Designing an antibody Fv against an MGMT family protein

The target is an MGMT family protein from Thermoprotei: MIVLTSRGFRRAREGDYLEAIKALLLLIPIGKVVSYDDIARLLGLHPRVLGRILAKNEDAPIVPCHRVVRKSGGLGGYSIHGGVRVKKRLLELEGVRLDARGRVRPECFVSLRKKLL

The starting Fv, numbered sequentially along each chain: VH: EVQLQESGPSLVKPSQTLSLTCSVTGDSITDDSFSWIRKFPGNKLEYMGYIIFSGILDYHPSLKSRISITRDTSKNQYYLQLNSVTTEDTATYYCARDGEGYWGQGTSVTVSS VL: DIVLTQSPATLSVTPGDSVSLSCRASQSLDGYFHWYQQKSHESPRLLIKYASTLASGIPSRFSGSGSGTDFTLSINSVETEDFGMYFCQQVFIYPSTFGGGTKLEIK

Folding the sequences together gives this model.
């Protein structure tokens, strides 16, 4: 990813990826989720990097990193106090449906690639 | 504890397809990302491609036309196919849990007439 | 692709010496970088993850430092079991890439 600055172009650093991710998270509708891999592949990041970058989101829950889950429906981690229990509660309040095992149901997923492309 | 084991033929003829299996224990392949990496004679390592927990995959651009990575979630295995092999594909092939340093033992594959 | 350049290619030392291995990246990695050891006929063994975090079960004589483009693996008082190949890997941008390796050998 290339960043335009007042002094020209440079390659993106971790902080630039965090800002891009925050912008993408704002496209996830209330009541919907996206997978970690949808965002990572969209940005060209190596697998597992996304979770480490997302943990640095200081604007949660306003920037909705709680709407990022595993493709299996598993909730993954959450950096806000209360951890995964808070993430689950936020998703339930937004109308996201969970199965008996606490996994997000498939119909709640959206694709950011399809929304942007 | 995560364990990975490669299996497949040690000798393949030029122009044939190399097929390898990675058996994973202690983790589900739908919960993580896994990759194929090979080490050439002379110690050069090449990241061949990966499959992530959603089933989405990507390949090294130099291999894109002849590589296939697939999985069987019921057997907790993933597979490498490399078509149209040449002697330059002679290497030790590893499966690995991506980014966390769990590598299989490796399987040596020789491509020779 | 991100190029990793390891130096030196070979390092000959006596047990008890302290050594440093270098890996330089063609662009900033923000610490998304690993070090591996590989002995003859063995699989690679993770030593240092994310530039500076010691992997589980690795002796404290190993340490990693650096950020951005310049990374160093240090071995304080080399032991006979430490001889072998050392590889660096970047895990920031797809596709992941490796350095060419440094051979640590007995003098």
């Amino acid at each position: 990813m290339i960043v335009l600055t007042s002094r020209g172009f440079r390659r993106a650093r971790e902080g630039d990826y965090l800002e891009a991710i925050k912008a993408l998270l704002l496209l996830i509708p209330i009541g919907k989720v996206v997978s970690y891999d949808d965002i990572a592949r969209l940005l060209g990041l190596h697998p597992r990097v996304l979770g480490r970058i997302l943990a640095k989101n200081e604007d949660a829950p306003i920037v909705p990193c709680h709407r990022v889950v595993r493709k299996s429906g598993g909730l993954g981690g959450y950096s806000i106090h209360g951890g995964v229990r808070v993430k689950k509660r936020l998703l339930e309040l937004e109308g996201v449906r969970l199965d008996a095992r606490g996994r997000v149901r498939p119909e709640c997923f959206v694709s950011l690639r399809k929304k942007l492309l | 504890e995560v364990q990975l084991q490669e299996s497949g033929p040690s000798l393949v003829k030029p122009s044939q397809t190399l097929s390898l299996t990675c058996s994973v224990t202690g983790d589900s392949i739908t919960d993580d990302s896994f990759s194929w990496i090979r080490k050439f004679p002379g110690n050069k390592l090449e990241y061949m491609g990966y499959i992530i927990f959603s089933g989405i995959l990507d390949y090294h651009p130099s291999l894109k036309s002849r590589i296939s990575i697939t999985r069987d979630t019921s057997k907790n295995q993933y597979y490498l196919q490399l078509n149209s092999v040449t002697t330059e594909d002679t290497a030790t092939y590893y499966c690995a849990r991506d980014g966390e340093g769990y590598w299989g033992q490796g399987t040596s594959v020789t491509v020779s007439s | 692709d991100i190029v990793l350049t390891q130096s030196p290619a070979t390092l000959s030392v006596t047990p008890g010496d302290s050594v440093s291995l270098s890996c330089r990246a063609s662009q900033s990695l923000d610490g998304y970088f690993h070090w591996y050891q590989q002995k003859s006929h063995e699989s690679p063994r993770l030593l240092i993850k994310y530039a500076s975090t010691l992997a589980s079960g690795i002796p404290s004589r190993f340490s990693g430092s650096g950020s951005g483009t310049d990374f160093t693996l240090s071995i304080n008082s080399v032991e006979t079991e430490d001889f072998g190949m050392y590889f660096c890997q970047q895990v920031f941008i797809y596709p992941s890439t490796f350095g060419g390796g440094t051979k640590l050998e007995i003098k």

All structures and binding effects here are computed, not measured.

The first substitution, VL V91T, is expected to lower affinity for the target. Threonine puts a hydroxyl in place of a valine methyl, but neither design docks reliably, so contacts cannot explain the loss. The starting Fv remains the running best.

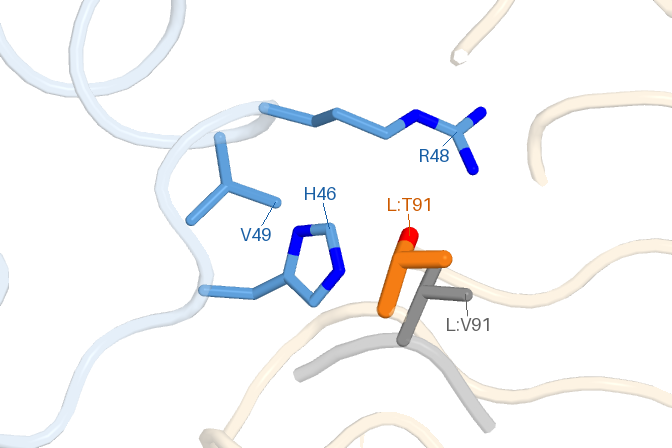
VL V91T with target His46, Arg48 and Val49, showing the old side chain in gray, the new in orange and the target in blue. Throughout, dashed lines are the polar contacts of just the one model drawn; a bond that most other predictions lack is treated as absent in the text.

The mutant VH I56R + VL S28R has lower predicted affinity than the running best. It adds positive charge to two loops, but its placement is again too uncertain to interpret, and both arginines are dropped.

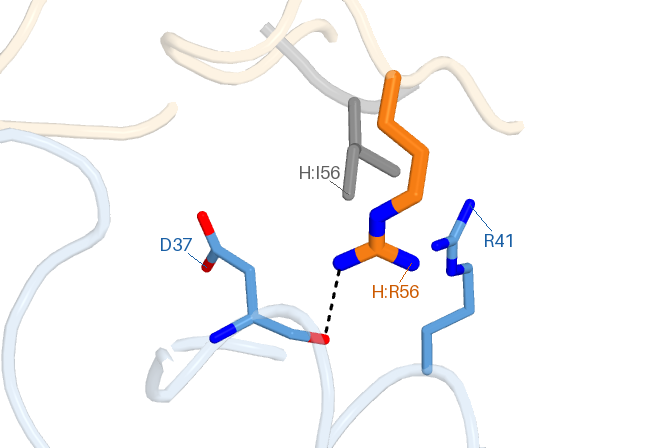
VH I56R with target Asp37 and Arg41.

If the binder takes on VH F53D, the complex is predicted to form more readily. A credible binding mode now emerges, with the new CDR-H2 aspartate against target Ser72. A small polar residue may suit this spot better than a greasy ring, despite the like charge of target Asp37 nearby. This mutant becomes the running best.

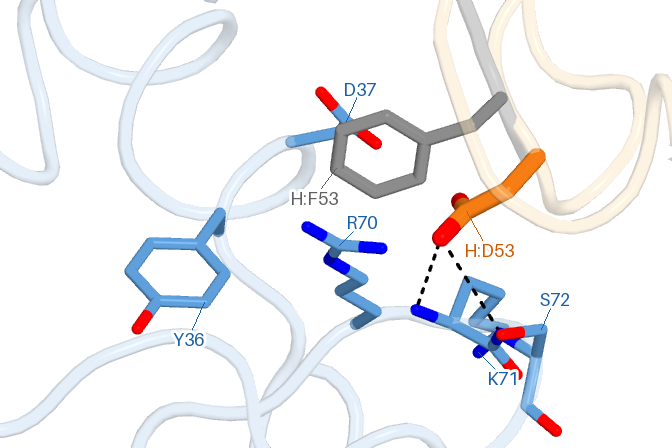
VH F53D with target Asp37, Arg70 and Ser72.

With VH I52N + VL D30S introduced, predicted affinity rises. VH Ile52 merely rests against target Asp37, whereas asparagine hydrogen-bonds to it, plausibly a better match for a carboxylate. Next door, VH Asp53 gains a salt bridge to target Arg70, and VH Ser54 bonds to the backbone of target Ser72. VL Ser30 preserves the aspartate's contacts with target Glu14. Neither substitution can be credited alone, and both carry forward.

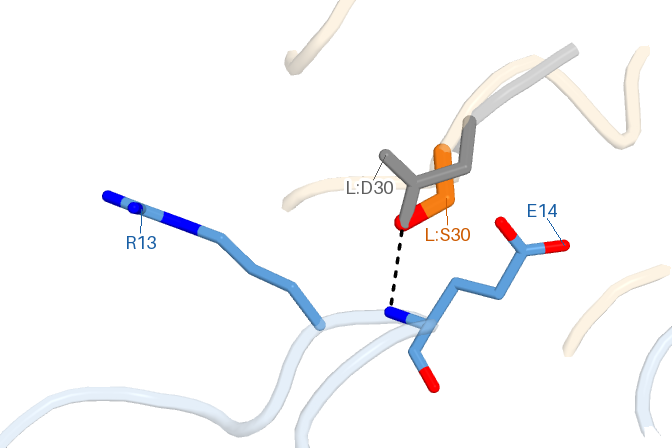
VL D30S with target Arg13 and Glu14.

The modelled grip of the VL Y32Q mutant loosens. The CDR-L1 tyrosine hydrogen-bonds to target Glu14 and lies against Glu14, Val49 and Arg52. Glutamine retains only the Val49 contact, suggesting that this patch needs a broad ring with a polar tip. Tyrosine stays.

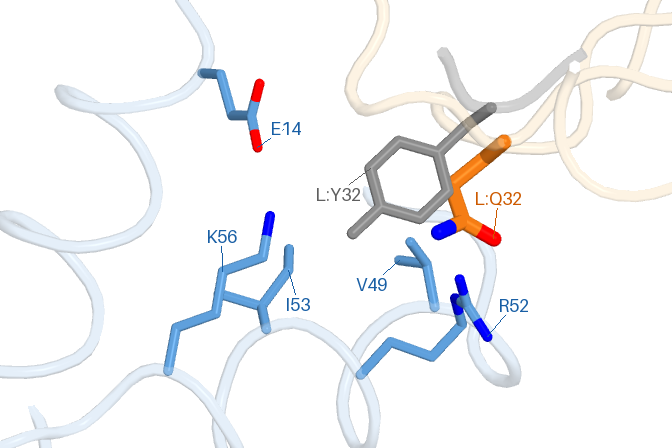
VL Y32Q with target Glu14, Val49 and Arg52.

For VH N52D + VL Y32K, the computed result is far weaker binding. No dependable complex remains to inspect. In the earlier arrangement, the aspartate would face the like charge of target Asp37, and the lysine would replace a ring with a positive charge near target Arg52. Either could do harm, and neither is kept.

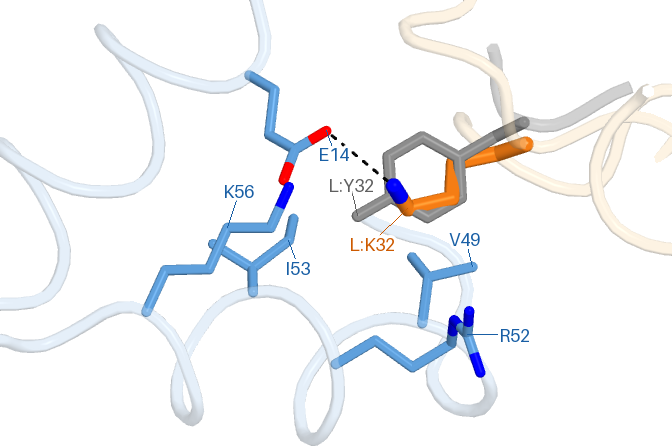
VL Y32K with target Glu14, Val49 and Arg52.

VL S30G + VL Y32W is expected to lower affinity sharply. Tryptophan reaches the same target residues as tyrosine and still hydrogen-bonds to Glu14, while glycine gives up serine's bond to the target Glu14 backbone. That lost bond, a floppier loop or the bulkier ring could be responsible. The running best stands.

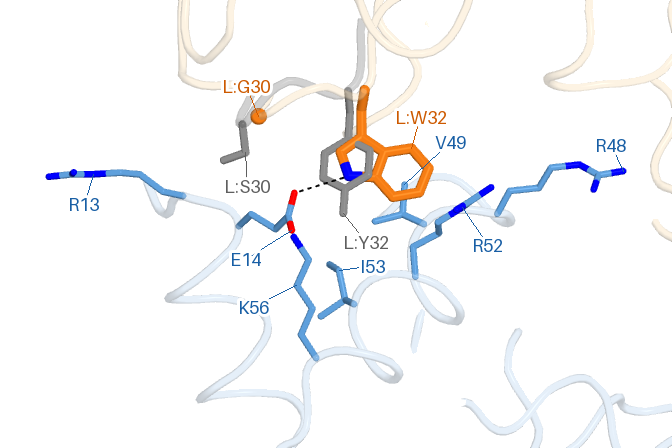
VL S30G + VL Y32W with target Glu14, Val49 and Arg52.

Against the running best, VH E100Y + VL Y94H has lower predicted affinity. The new VH tyrosine gains a hydrogen bond to target His46, but VL His94 loses the old ring's packing there, keeping only the backbone bond to target Gly44. VH Asp98 also trades its backbone bond to target Arg48 for a salt bridge. The gains apparently fail to cover the losses, and the pair is dropped.

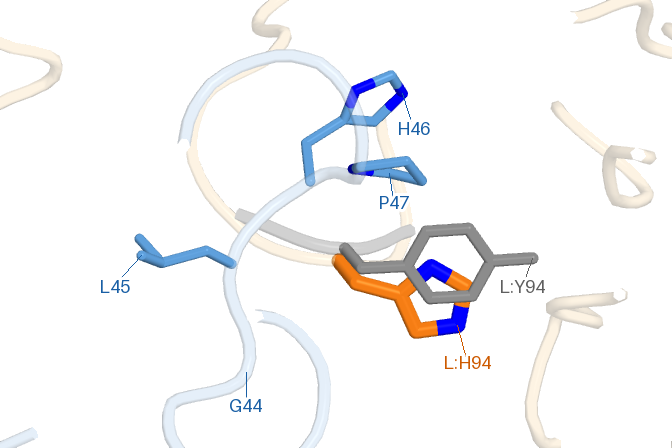
VL Y94H with target Gly44 and His46.

If the binder undergoes VH D98P, the complex is expected to form less readily. The CDR-H3 aspartate bonds through its backbone to target Arg48, while proline makes no lasting contact. Proline restricts the backbone and lacks an amide hydrogen, which may explain the missing bond. Aspartate stays.

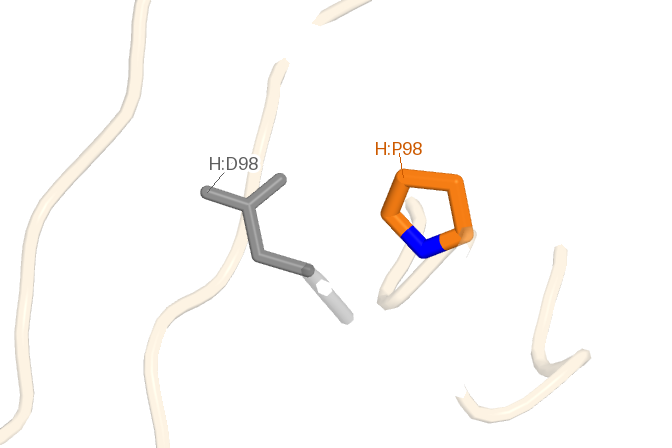
VH D98P, with the old binder laid onto the new pose and no target residue close enough to draw.

With VH D58W + VL S30Y in place, predicted affinity falls steeply. The pair removes the acid that pairs with target Arg41 and the serine that bonds to the backbone of target Glu14. Large rings may fit these polar sites poorly, but the mutant cannot be placed reliably enough to tell. Both are discarded.

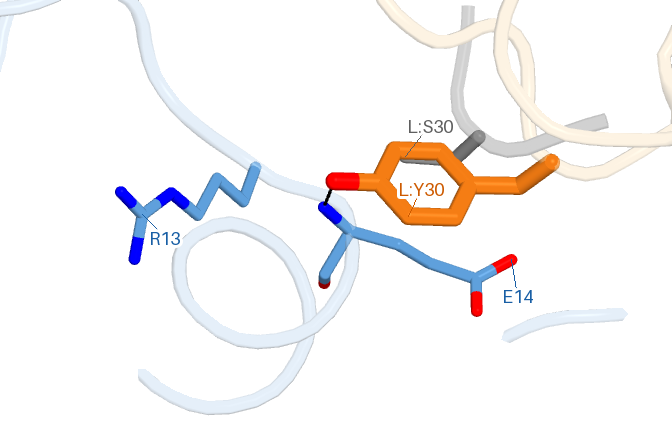
VL S30Y with target Arg13 and Glu14.

The predicted grip of the VL S96E mutant loosens greatly. This CDR-L3 serine only grazes target His46, yet glutamate leaves the Fv without a convincing binding mode. The old contact does not explain so large an effect, though there may be no room for a longer, charged side chain. Serine is retained.

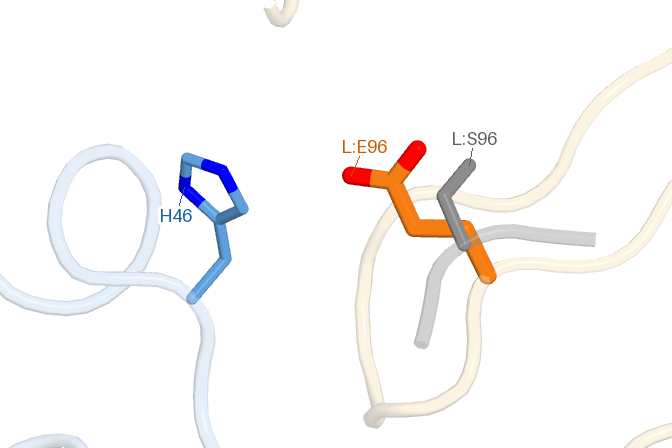
VL S96E with target His46.

Computed binding for VH D98K + VL S28T is weaker. Threonine settles more closely against target Arg13, but lysine loses the backbone bond to target Arg48, whose salt bridge shifts from VH Asp32 to VH Glu100. As with proline, losing that backbone bond is a plausible cause, perhaps compounded by positive charge near the arginine. Neither substitution is kept.

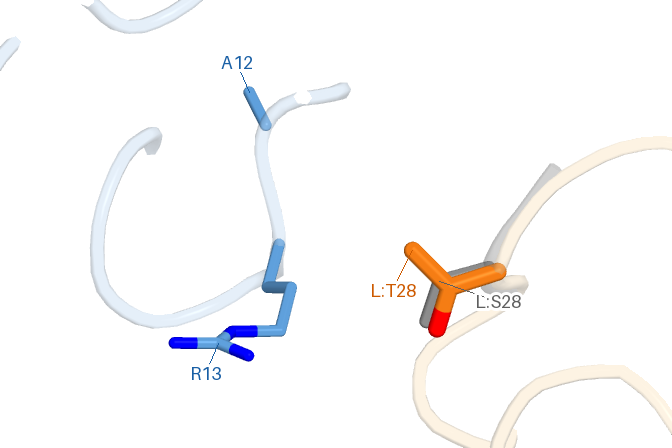
VL S28T with target Ala12 and Arg13.

VH I56N + VL Y94F is expected to leave affinity about the same. Asparagine exchanges isoleucine's packing against target Asp37 and Lys71 for a hydrogen bond to Asp37. Phenylalanine preserves both the backbone bond to target Gly44 and the contact with His46, hinting that the tyrosine hydroxyl is dispensable. The running best is unchanged.

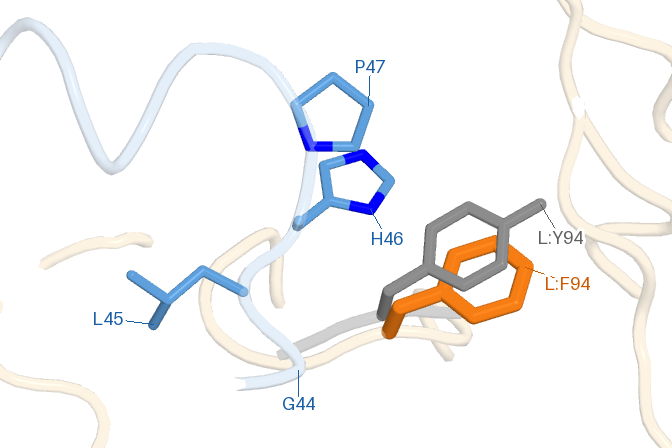
VL Y94F with target Gly44 and His46.

The mutant VH I56E + VL V91I has higher predicted affinity than the running best. Isoleucine, one carbon larger than valine, nestles against target Val49, and VL Tyr32 now reaches target Ile53. The glutamate stays against target Lys71, although close to the like charge of Asp37, while VH Tyr50 gains hydrogen bonds to target Asp37 and Arg41. Fuller packing and the new bonds may outweigh the repulsion. Both substitutions carry forward, their separate effects unknown.

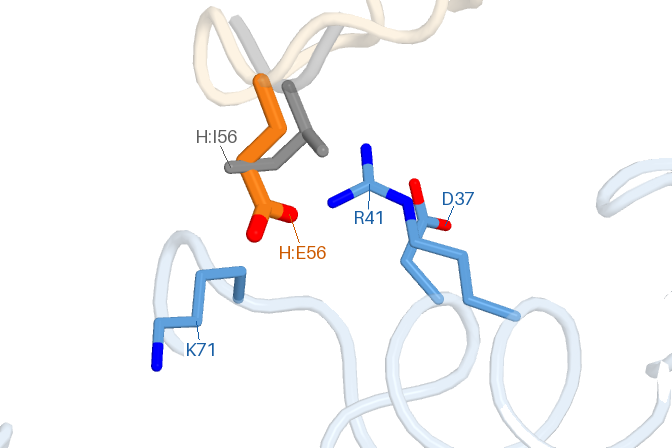
VH I56E with target Asp37, Arg41 and Lys71.

If the binder acquires VH S33Y + VH S54A, the complex is predicted to form more readily. VH Ser33 hardly reaches the target, whereas tyrosine hydrogen-bonds to target Asp37 and leans on Asp37 and Pro47. Alanine keeps serine's packing against target Lys71 and Ser72. Nearby, VH Glu56 escapes target Asp37 and forms a salt bridge with Lys71, while VH Asp53 exchanges its bridge to target Arg70 for packing there and a hydrogen bond to Ser72. The added ring and the rearranged charges may both help. This mutant becomes the running best.

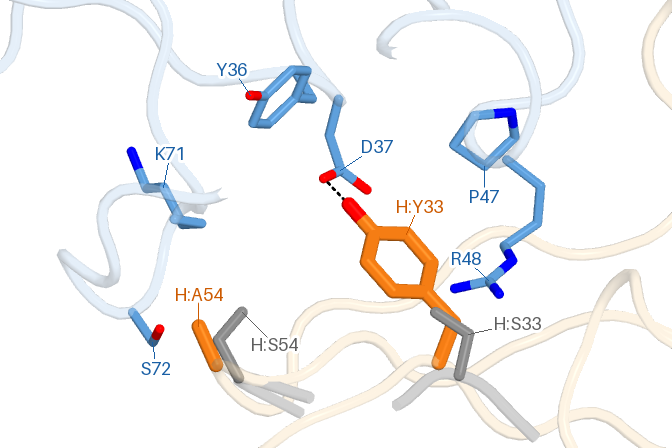
VH S33Y + VH S54A with target Asp37, Pro47, Lys71 and Ser72.

With VH D53S + VH G99S introduced, modelled affinity falls. VH Ser53 loses the aspartate's packing and its hydrogen bond to target Ser72, and VH Asp31 loses a backbone bond to target Arg70. VH Ser99 only brushes target His46 and Arg48, seemingly offering little in return. The pair is dropped.

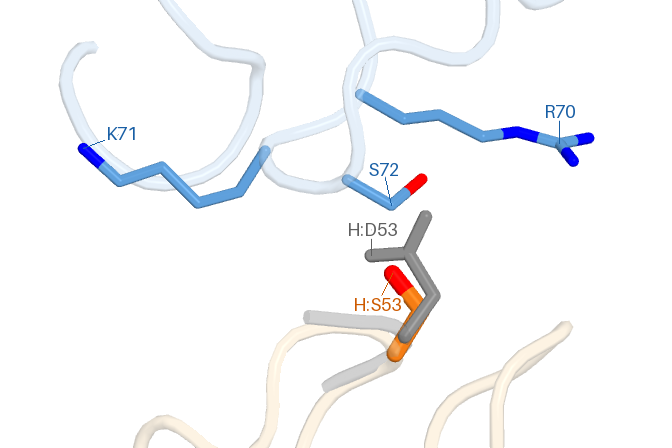
VH D53S with target Arg70, Lys71 and Ser72.

The best design overall combines VH S33Y + I52N + F53D + S54A + I56E with VL D30S + V91I. Its interface is confidently modelled, and it is predicted to bind far better than the starting Fv.

Its sequence: VH: EVQLQESGPSLVKPSQTLSLTCSVTGDSITDDYFSWIRKFPGNKLEYMGYINDAGELDYHPSLKSRISITRDTSKNQYYLQLNSVTTEDTATYYCARDGEGYWGQGTSVTVSS VL: DIVLTQSPATLSVTPGDSVSLSCRASQSLSGYFHWYQQKSHESPRLLIKYASTLASGIPSRFSGSGSGTDFTLSINSVETEDFGMYFCQQIFIYPSTFGGGTKLEIK

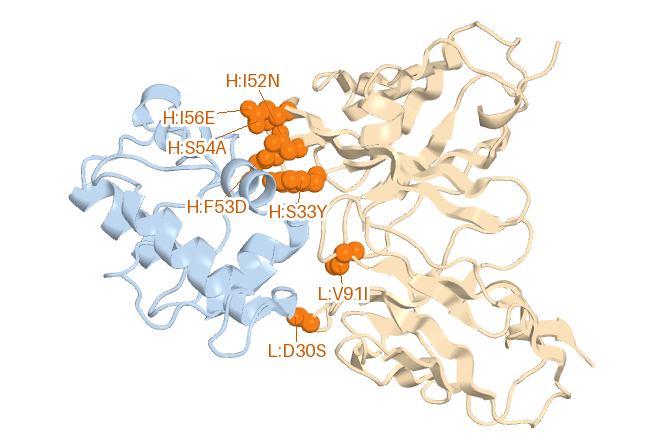
The final complex, with the target in pale blue, the binder in pale orange and side chains that differ from the start as orange spheres.

On VH, the predictions favor neutral hydrogen-bond donors around target Asp37, supplied by VH Tyr33, Tyr50 and Asn52, and acids facing the target's basic residues. VH Asp31, Asp32, Glu56 and Asp58 pair with target Arg103, Arg48, Lys71 and Arg41, respectively. VH Asp53 and the small VH Ala54 fit against the target loop from Arg70 to Ser72, while VH Asp98 holds target His46 and Arg48.

On VL, they favor rings and hydrophobic packing: VL Tyr32 across target Glu14, Val49, Arg52 and Ile53, VL Ile91 on target Val49, and aromatics at VL 92 and 94, whose backbones bond to target His46 and Gly44. Serine appears to suit VL 30 and 96. The predictions argue against glutamine at VL 32, threonine at VL 91, glutamate at VL 96 and proline at VH 98. Paired substitutions suggest, less firmly, avoiding an acid at VH 52, a base at VH 56 or 98, and bulky rings at VH 58 or VL 30.